# Nanobody variants against a Flavobacterium sorting domain

A histidine sits among tyrosine, leucine and valine side chains on a patch of strands bordered by a loop. This is the site on the target, a secretion system C-terminal sorting domain-containing protein from Flavobacterium sp. All structures and outcomes here are computed, not measured.

Target sequence: MDGISYYPNPVKEELHLTWNLVANKLVKSIYLHDLNGRVLKTYSNLEHTSSYKISFFDYPQGTYLVVVQYNTNEQKTIKIVKK

Starting nanobody: QVQLVESGGGLVQAGGSLRLSCAASGSIDGIVRAGWYRQAPGKQRELVAAIVGGDFIIYADSVKGRFTLSRDNAKNTVYLQMNSLKPEDTAVYYCNVFNGQYYWGQGTQVTVSS

Computed backbone of the complex, before any changes:
């Protein structure tokens, strides 16, 4: 899993994402989706960060997709279970 | 202004097949999600199928095993192969793309006669 660490999964309250700052490949945005394809939350302007916390407190139990998009438009999709 | 153009809709008998296509009139960079929604008269718009993050595919339960979503990355085109069509699949089918902004097509009618 190059680049992105995440915990805990399953999540109860907060999902912690961490990554290294690499000059030519920066995390730009994170998009949270449900399994109906709906975008629940967009997190933008992350180019100077190496971590982000996503609250799952208000979301029902289920499976979610977290799409991490780099400034190169490359993407990594992470499957997260909320309990 | 980039527009999404749907094609492939029409009238078909139950048990038949149709293939829907969605093409963008220009370039949309950084696509996070692309797919199809449908809306039947008197109902809310519902997801049919979507590709998320380039390769994670979601299908509505009502179409699993009958519909197949695919993408031609070279042409930036999304296809929906609809097999074993039923009258309950009758709806306007909308192409949708999300890259931080939403893009919607104007819709294509699919009518499945019994």
């Amino acid at each position: 899993m190059d680049g992105i660490s995440y915990y805990p999964n399953p999540v109860k309250e907060e999902l912690h994402l961490t990554w290294n700052l690499v000059a030519n490949k920066l995390v730009k945005s994170i998009y949270l989706h449900d399994l109906n394809g709906r975008v629940l939350k967009t997190y933008s302007n992350l180019e100077h960060t190496s971590s982000y916390k996503i609250s799952f407190f208000d979301y029902p139990q289920g499976t979610y997709l977290v799409v991490v998009q780099y400034n190169t438009n490359e993407q990594k999709t992470i499957k997260i279970v909320k309990k | 202004q980039v527009q999404l153009v749907e094609s492939g809709g029409g009238l078909v008998q139950a048990g038949g097949s149709l293939r829907l296509s969605c093409a963008a009139s220009g370039s949309i960079d950084g696509i996070v999600r692309a797919g199809w929604y449908r809306q039947a008269p008197g109902k809310q718009r519902e997801l049919v199928a979507a590709i998320v993050g380039g390769d994670f595919i979601i299908y509505a339960d009502s179409v699993k095993g009958r519909f197949t979503l695919s993408r031609d990355n070279a042409k930036n085109t999304v296809y929906l192969q609809m097999n074993s069509l039923k009258p309950e699949d009758t709806a306007v089918y909308y192409c949708n793309v999300f890259n931080g902004q939403y893009y919607w097509g104007q819709g294509t009618q699919v009518t499945v006669s019994s």

Numbering runs sequentially along each chain, not by an antibody scheme, and residues belong to the binder unless called the target's. Each variant is built on and compared with the incumbent, the best design so far.

## Variant 1

What does D29P/A34M/G54D do across CDR1 and CDR2?

Prediction: It ranks better and becomes the incumbent. Asp54 hydrogen-bonds to the target's Gln75, which glycine only grazed. Pro29, like the aspartate, just brushes the target's Asn73, and position 34 makes no lasting contact either way. The new bond may help, but no replacement can be credited alone.

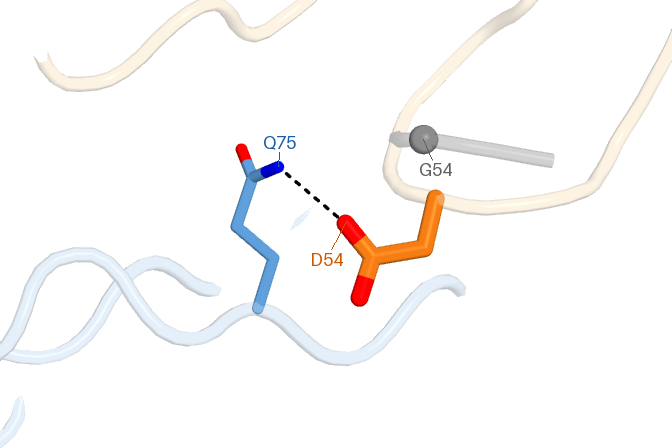
G54D beside the target's Gln75, with the old side chain gray, the new one orange and target residues blue. Only one of the repeated predictions is pictured each time, with dashes for its possible hydrogen bonds; the text goes by what most predictions agree on, which may be fewer bonds.

## Variant 2

How does Y102E fare in CDR3?

Prediction: It comes out ahead and is carried forward. Tyr102 only skims the target's Val39, and glutamate has no stable contact, so the contacts leave the gain unexplained.

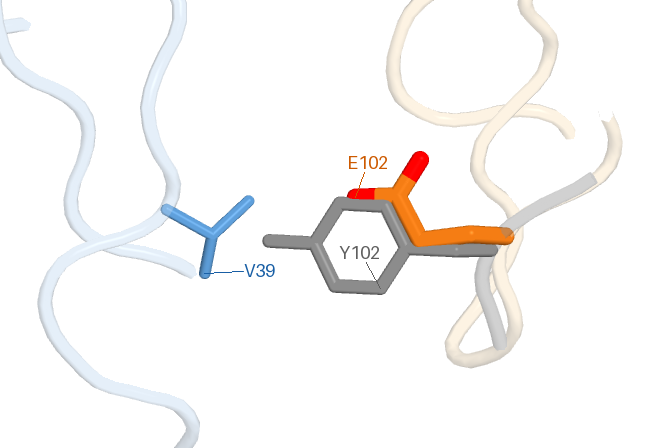
Y102E with the target's Val39.

## Variant 3

What follows from V32E/D54V/I58W in CDR1 and CDR2?

Prediction: It ranks far worse, with no reliable binding arrangement. In the incumbent, Val32 rests on the target's Tyr31 and Val67, Asp54 bonds to its Gln75, and Ile58 meets its Leu35. Charge on a hydrophobic patch, a lost hydrogen bond or added bulk could each contribute.

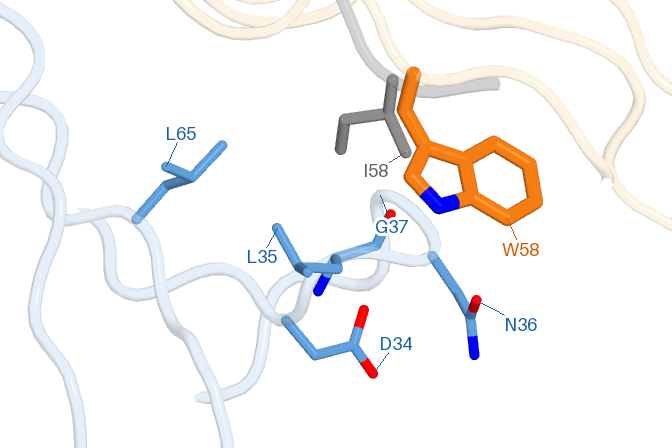
I58W with the target's Asp34, Leu35, Asn36, Gly37 and Leu65.

## Variant 4

What happens with G53Y in CDR2?

Prediction: The variant falls far behind and cannot be placed with confidence. Gly53 lies just within reach of the target's Val67, Gln75 and Thr77, where there is probably no room for a ring.

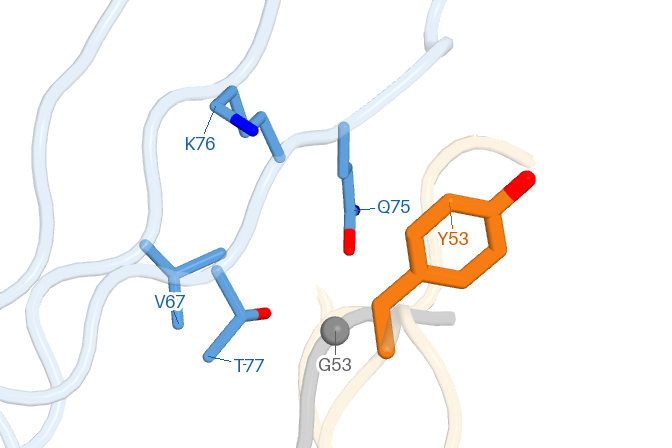
G53Y with the target's Val67, Gln75, Lys76 and Thr77.

## Variant 5

What is the effect of D55S in CDR2?

Prediction: It is predicted to be harmless but no help, so Asp55 stays. Neither side chain holds a contact with the target, suggesting that this charge matters little.

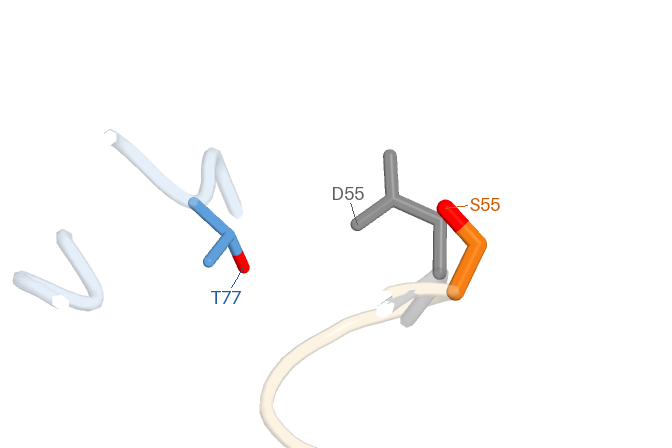
D55S with the target's Thr77.

## Variant 6

How does I58E compare in CDR2?

Prediction: Predicted affinity decreases sharply. Glutamate keeps isoleucine's contact with the target's Leu35 and adds its Leu65, while framework Tyr37 gains a hydrogen bond to the backbone of the target's Gly37. Those additions probably cannot repay the cost of stripping water from a carboxylate between leucines.

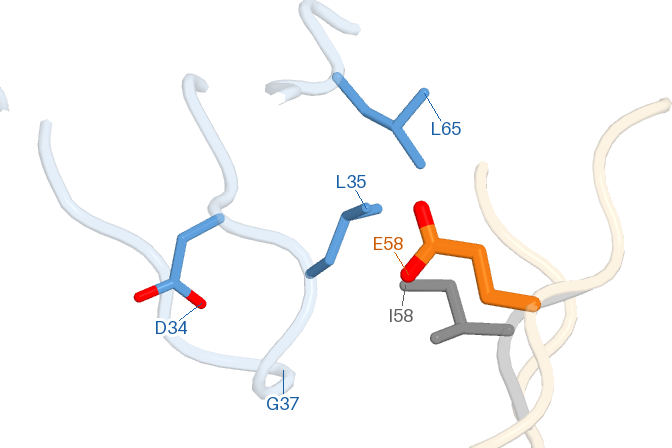
I58E with the target's Asp34, Leu35, Gly37 and Leu65.

## Variant 7

Where does V52T/I58R/G100A, in CDR2 and CDR3, rank?

Prediction: It ranks far worse, and its placement is uncertain. The incumbent's Val52 lies against the target's His33 and Leu65, Ile58 touches its Leu35, and Gly100 grazes its Tyr31. Making two hydrophobic contacts polar is a plausible cause, though the three effects cannot be separated.

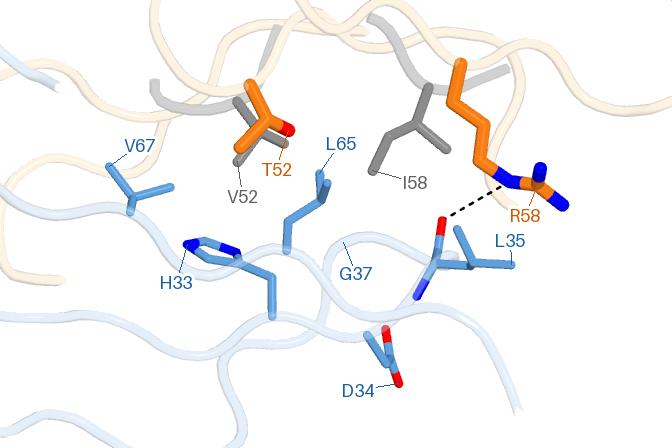
V52T and I58R with the target's His33, Asp34, Leu35, Gly37, Leu65 and Val67.

## Variant 8

What does V52S do in CDR2?

Prediction: This single replacement is predicted to be very harmful, leaving no dependable pose. Serine is smaller and more polar than valine and presumably cannot fill the space against the target's His33 and Leu65.

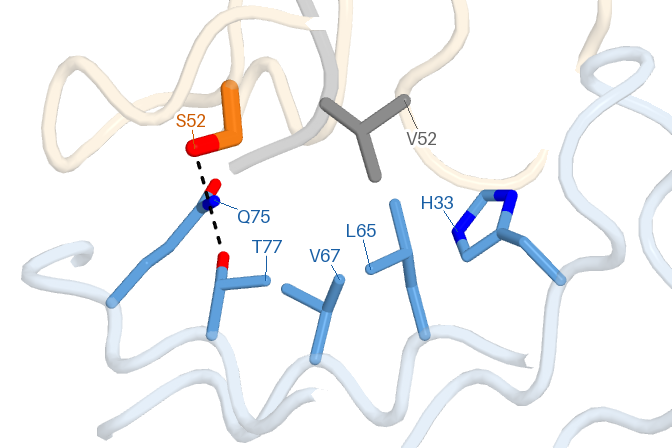
V52S with the target's His33, Leu65, Val67, Gln75 and Thr77.

## Variant 9

How does F98M fare in CDR3?

Prediction: It comes out behind. Both side chains lie against the target's Tyr31 and Val39, but a flat, rigid ring may fit them better than a flexible chain does.

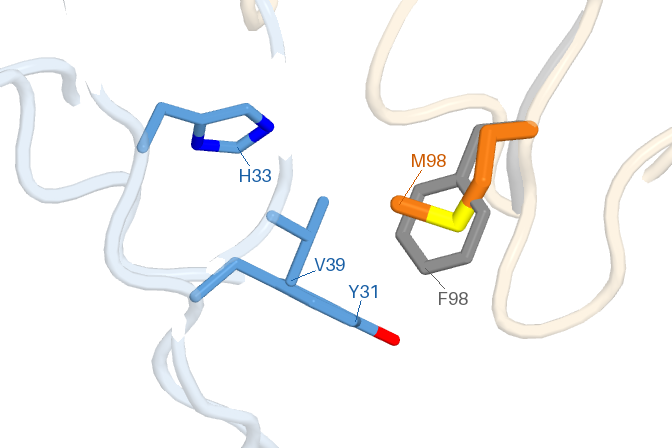
F98M with the target's Tyr31, His33 and Val39.

## Variant 10

What follows from G30R in CDR1?

Prediction: The variant is predicted to bind worse. Gly30 makes a backbone hydrogen bond to the target's Gln69. Arginine trades it for packing on the target's Gln69, Asn73 and Gln75 and bonds to the backbone of its Tyr70, Thr72, Asn73 and Glu74. Despite these contacts, the loop may need a shape that favors glycine.

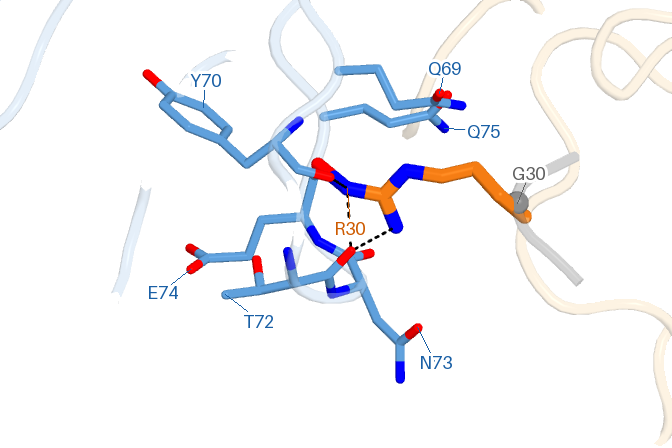
G30R with the target's Gln69, Tyr70, Thr72, Asn73, Glu74 and Gln75.

## Variant 11

What does I58W do by itself?

Prediction: It ranks far worse. Tryptophan gives up packing on the target's Leu35, instead hydrogen-bonding to that residue's backbone and both bonding to and leaning on the target's Asn36. Framework Leu47 loses its own contact with that asparagine. Alongside I58E, this suggests that the position wants a compact hydrocarbon side chain.

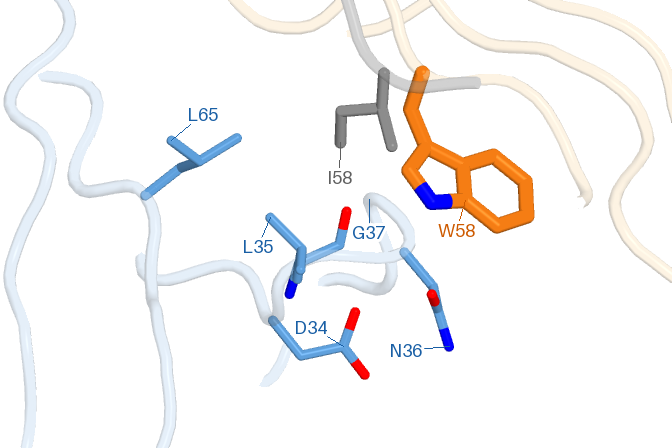
I58W with the target's Asp34, Leu35, Asn36, Gly37 and Leu65.

## Variant 12

What is the effect of N99K in CDR3?

Prediction: Predicted affinity increases, and this becomes the incumbent. Asn99 grazes the target's Tyr31, whereas lysine holds no contact, so the benefit seems indirect. Arg33 stops packing against the target's Gly37 and now rests on and hydrogen-bonds to its His33. Tyr37 gains a bond to the backbone of the target's Gly37.

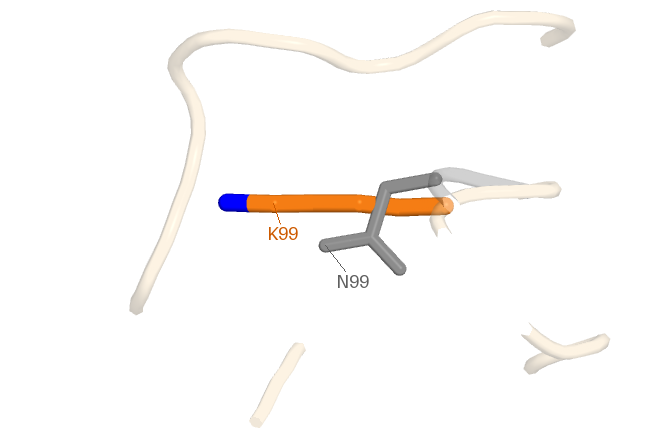
N99K, with no target residue close enough to draw.

## Variant 13

How does I31E/D54N/F56A compare, across CDR1 and CDR2?

Prediction: It comes out far behind, without a trustworthy pose. In the incumbent, the Ile31 backbone bonds to the target's Gln75, and Asp54 packs against that glutamine and bonds to its side chain and backbone. Phe56 covers the target's Leu65, Thr77 and Lys79, which alanine probably cannot do. Any of the three replacements could be responsible.

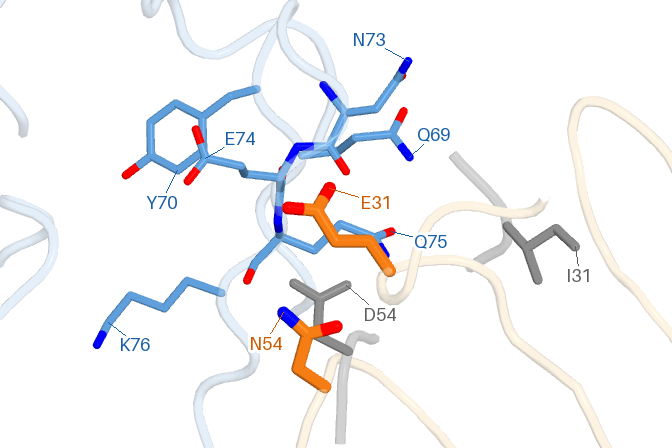
I31E and D54N, laid onto the earlier design's pose, with the target's Gln69, Tyr70, Asn73, Glu74, Gln75 and Lys76.

## Variant 14

What happens with R33E in CDR1?

Prediction: The variant is predicted to bind far worse, and no convincing complex emerges. Arg33 lies against the target's His33 and hydrogen-bonds to both it and the backbone of the target's Gly37. Glutamate is shorter, oppositely charged and unable to donate hydrogen bonds, so it probably cannot bridge them.

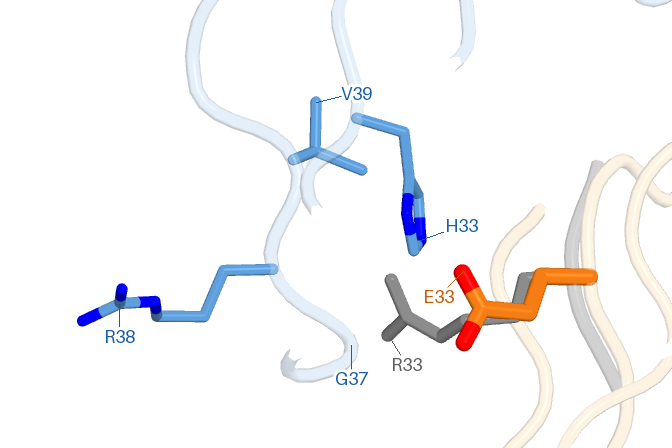
R33E, laid onto the earlier design's pose, with the target's His33, Gly37, Arg38 and Val39.

## Variant 15

Where does G30A, in CDR1, rank?

Prediction: It ranks far worse. Alanine keeps the backbone bond to the target's Gln69 and adds contact with its Asn73. However, Arg33 leaves the target's His33 to pack against its Gly37, and Tyr37 shifts its backbone partner from the target's Gly37 to its Asn36. Since both small and large side chains lose here, glycine's backbone freedom may be what counts.

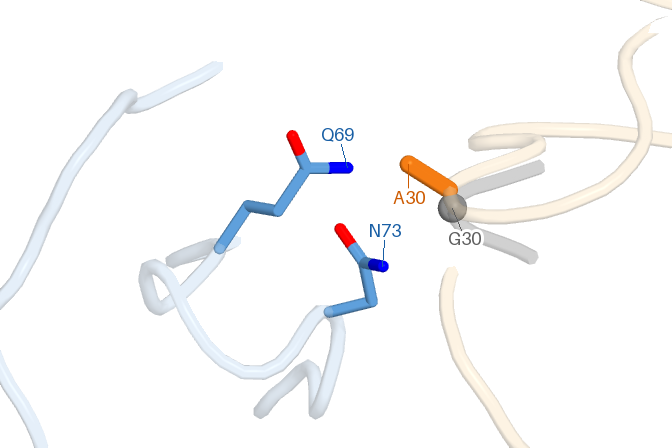
G30A with the target's Gln69 and Asn73.

## Variant 16

What does P29I do in CDR1?

Prediction: It is predicted to be harmful. Isoleucine touches the target's Asn73, as proline does in the incumbent, but Arg33 again moves from the target's His33 to its Gly37, and Tyr37 stops packing there. Proline's rigidity may help hold the loop in place.

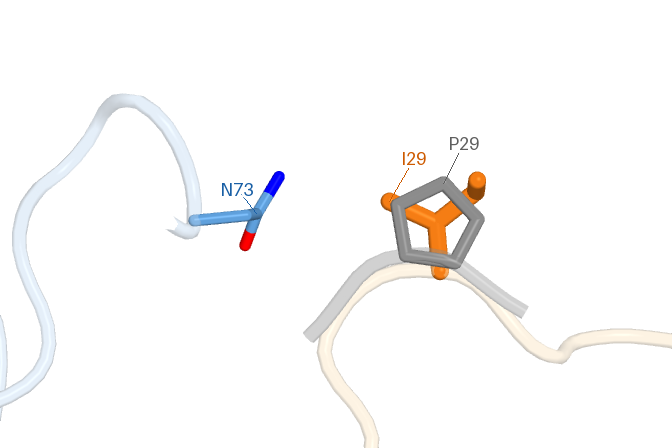
P29I with the target's Asn73.

## Variant 17

How does F56L fare in CDR2?

Prediction: Predicted affinity decreases greatly. Leucine still reaches the target's Leu65, Thr77 and Lys79, but Arg33 and Tyr37 change contacts as they do with P29I. The broader aromatic face may be needed to seat the binder.

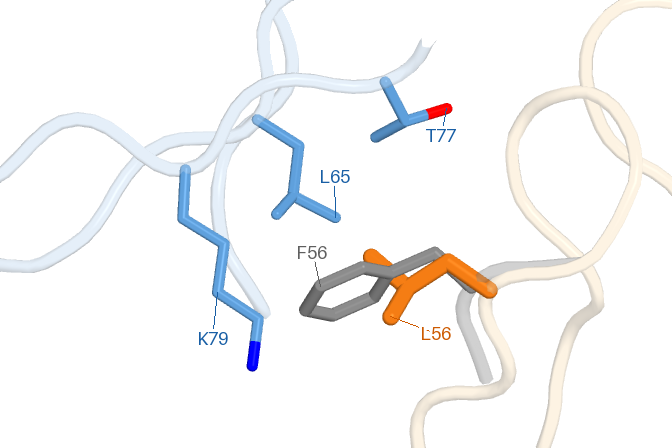
F56L with the target's Leu65, Thr77 and Lys79.

## Variant 18

What follows from E102D in CDR3?

Prediction: It ranks about level, so Glu102 stays. Neither acid has a lasting target contact, which fits the indifference to length.

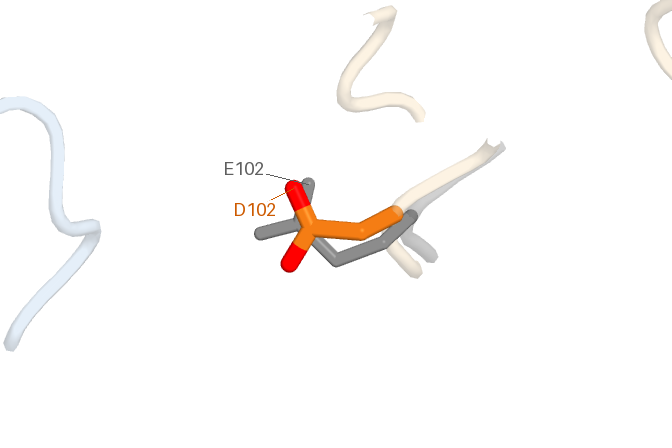
E102D, with no target residue close enough to draw.

## What the target wants

The best design is variant 12, carrying D29P/A34M/G54D/N99K/Y102E. It ranks far better than the start, and its modelled interface is confident.

Final nanobody: QVQLVESGGGLVQAGGSLRLSCAASGSIPGIVRMGWYRQAPGKQRELVAAIVGDDFIIYADSVKGRFTLSRDNAKNTVYLQMNSLKPEDTAVYYCNVFKGQEYWGQGTQVTVSS

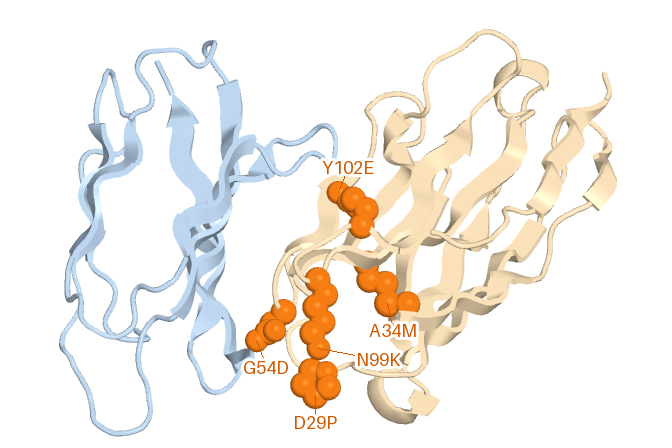
The final complex, target pale blue and binder pale orange, with side chains that differ from the start as orange spheres.

The predictions favor a closely fitted hydrophobic center: compact aliphatic side chains at Val52 and Ile58 against the target's His33, Leu65 and Leu35, and aromatic rings at Phe56, over its Leu65, Thr77 and Lys79, and at Phe98, over its Tyr31 and Val39. Val32 adds packing on the target's Tyr31 and Val67, though it is never replaced alone.

Around that center, they favor a long hydrogen-bond donor at Arg33, spanning the target's His33 and Gly37, with framework Tyr37 and Leu47 also meeting the target's loop. The target's Gln69 and Gln75 pair with the backbone of Gly30 and Ile31, and its Gln75 also engages Asp54, whose own contribution is not isolated. Proline is preferred at 29 and glycine at 30 and 53, while Lys99 and an acid at 102 appear to help without steady contact.

The predictions argue against polar side chains in the hydrophobic center, extra bulk at 30, 53 or 58, aliphatic substitutes for the two rings, and charge reversal at 33. Added contacts do not make up for a poorer fit.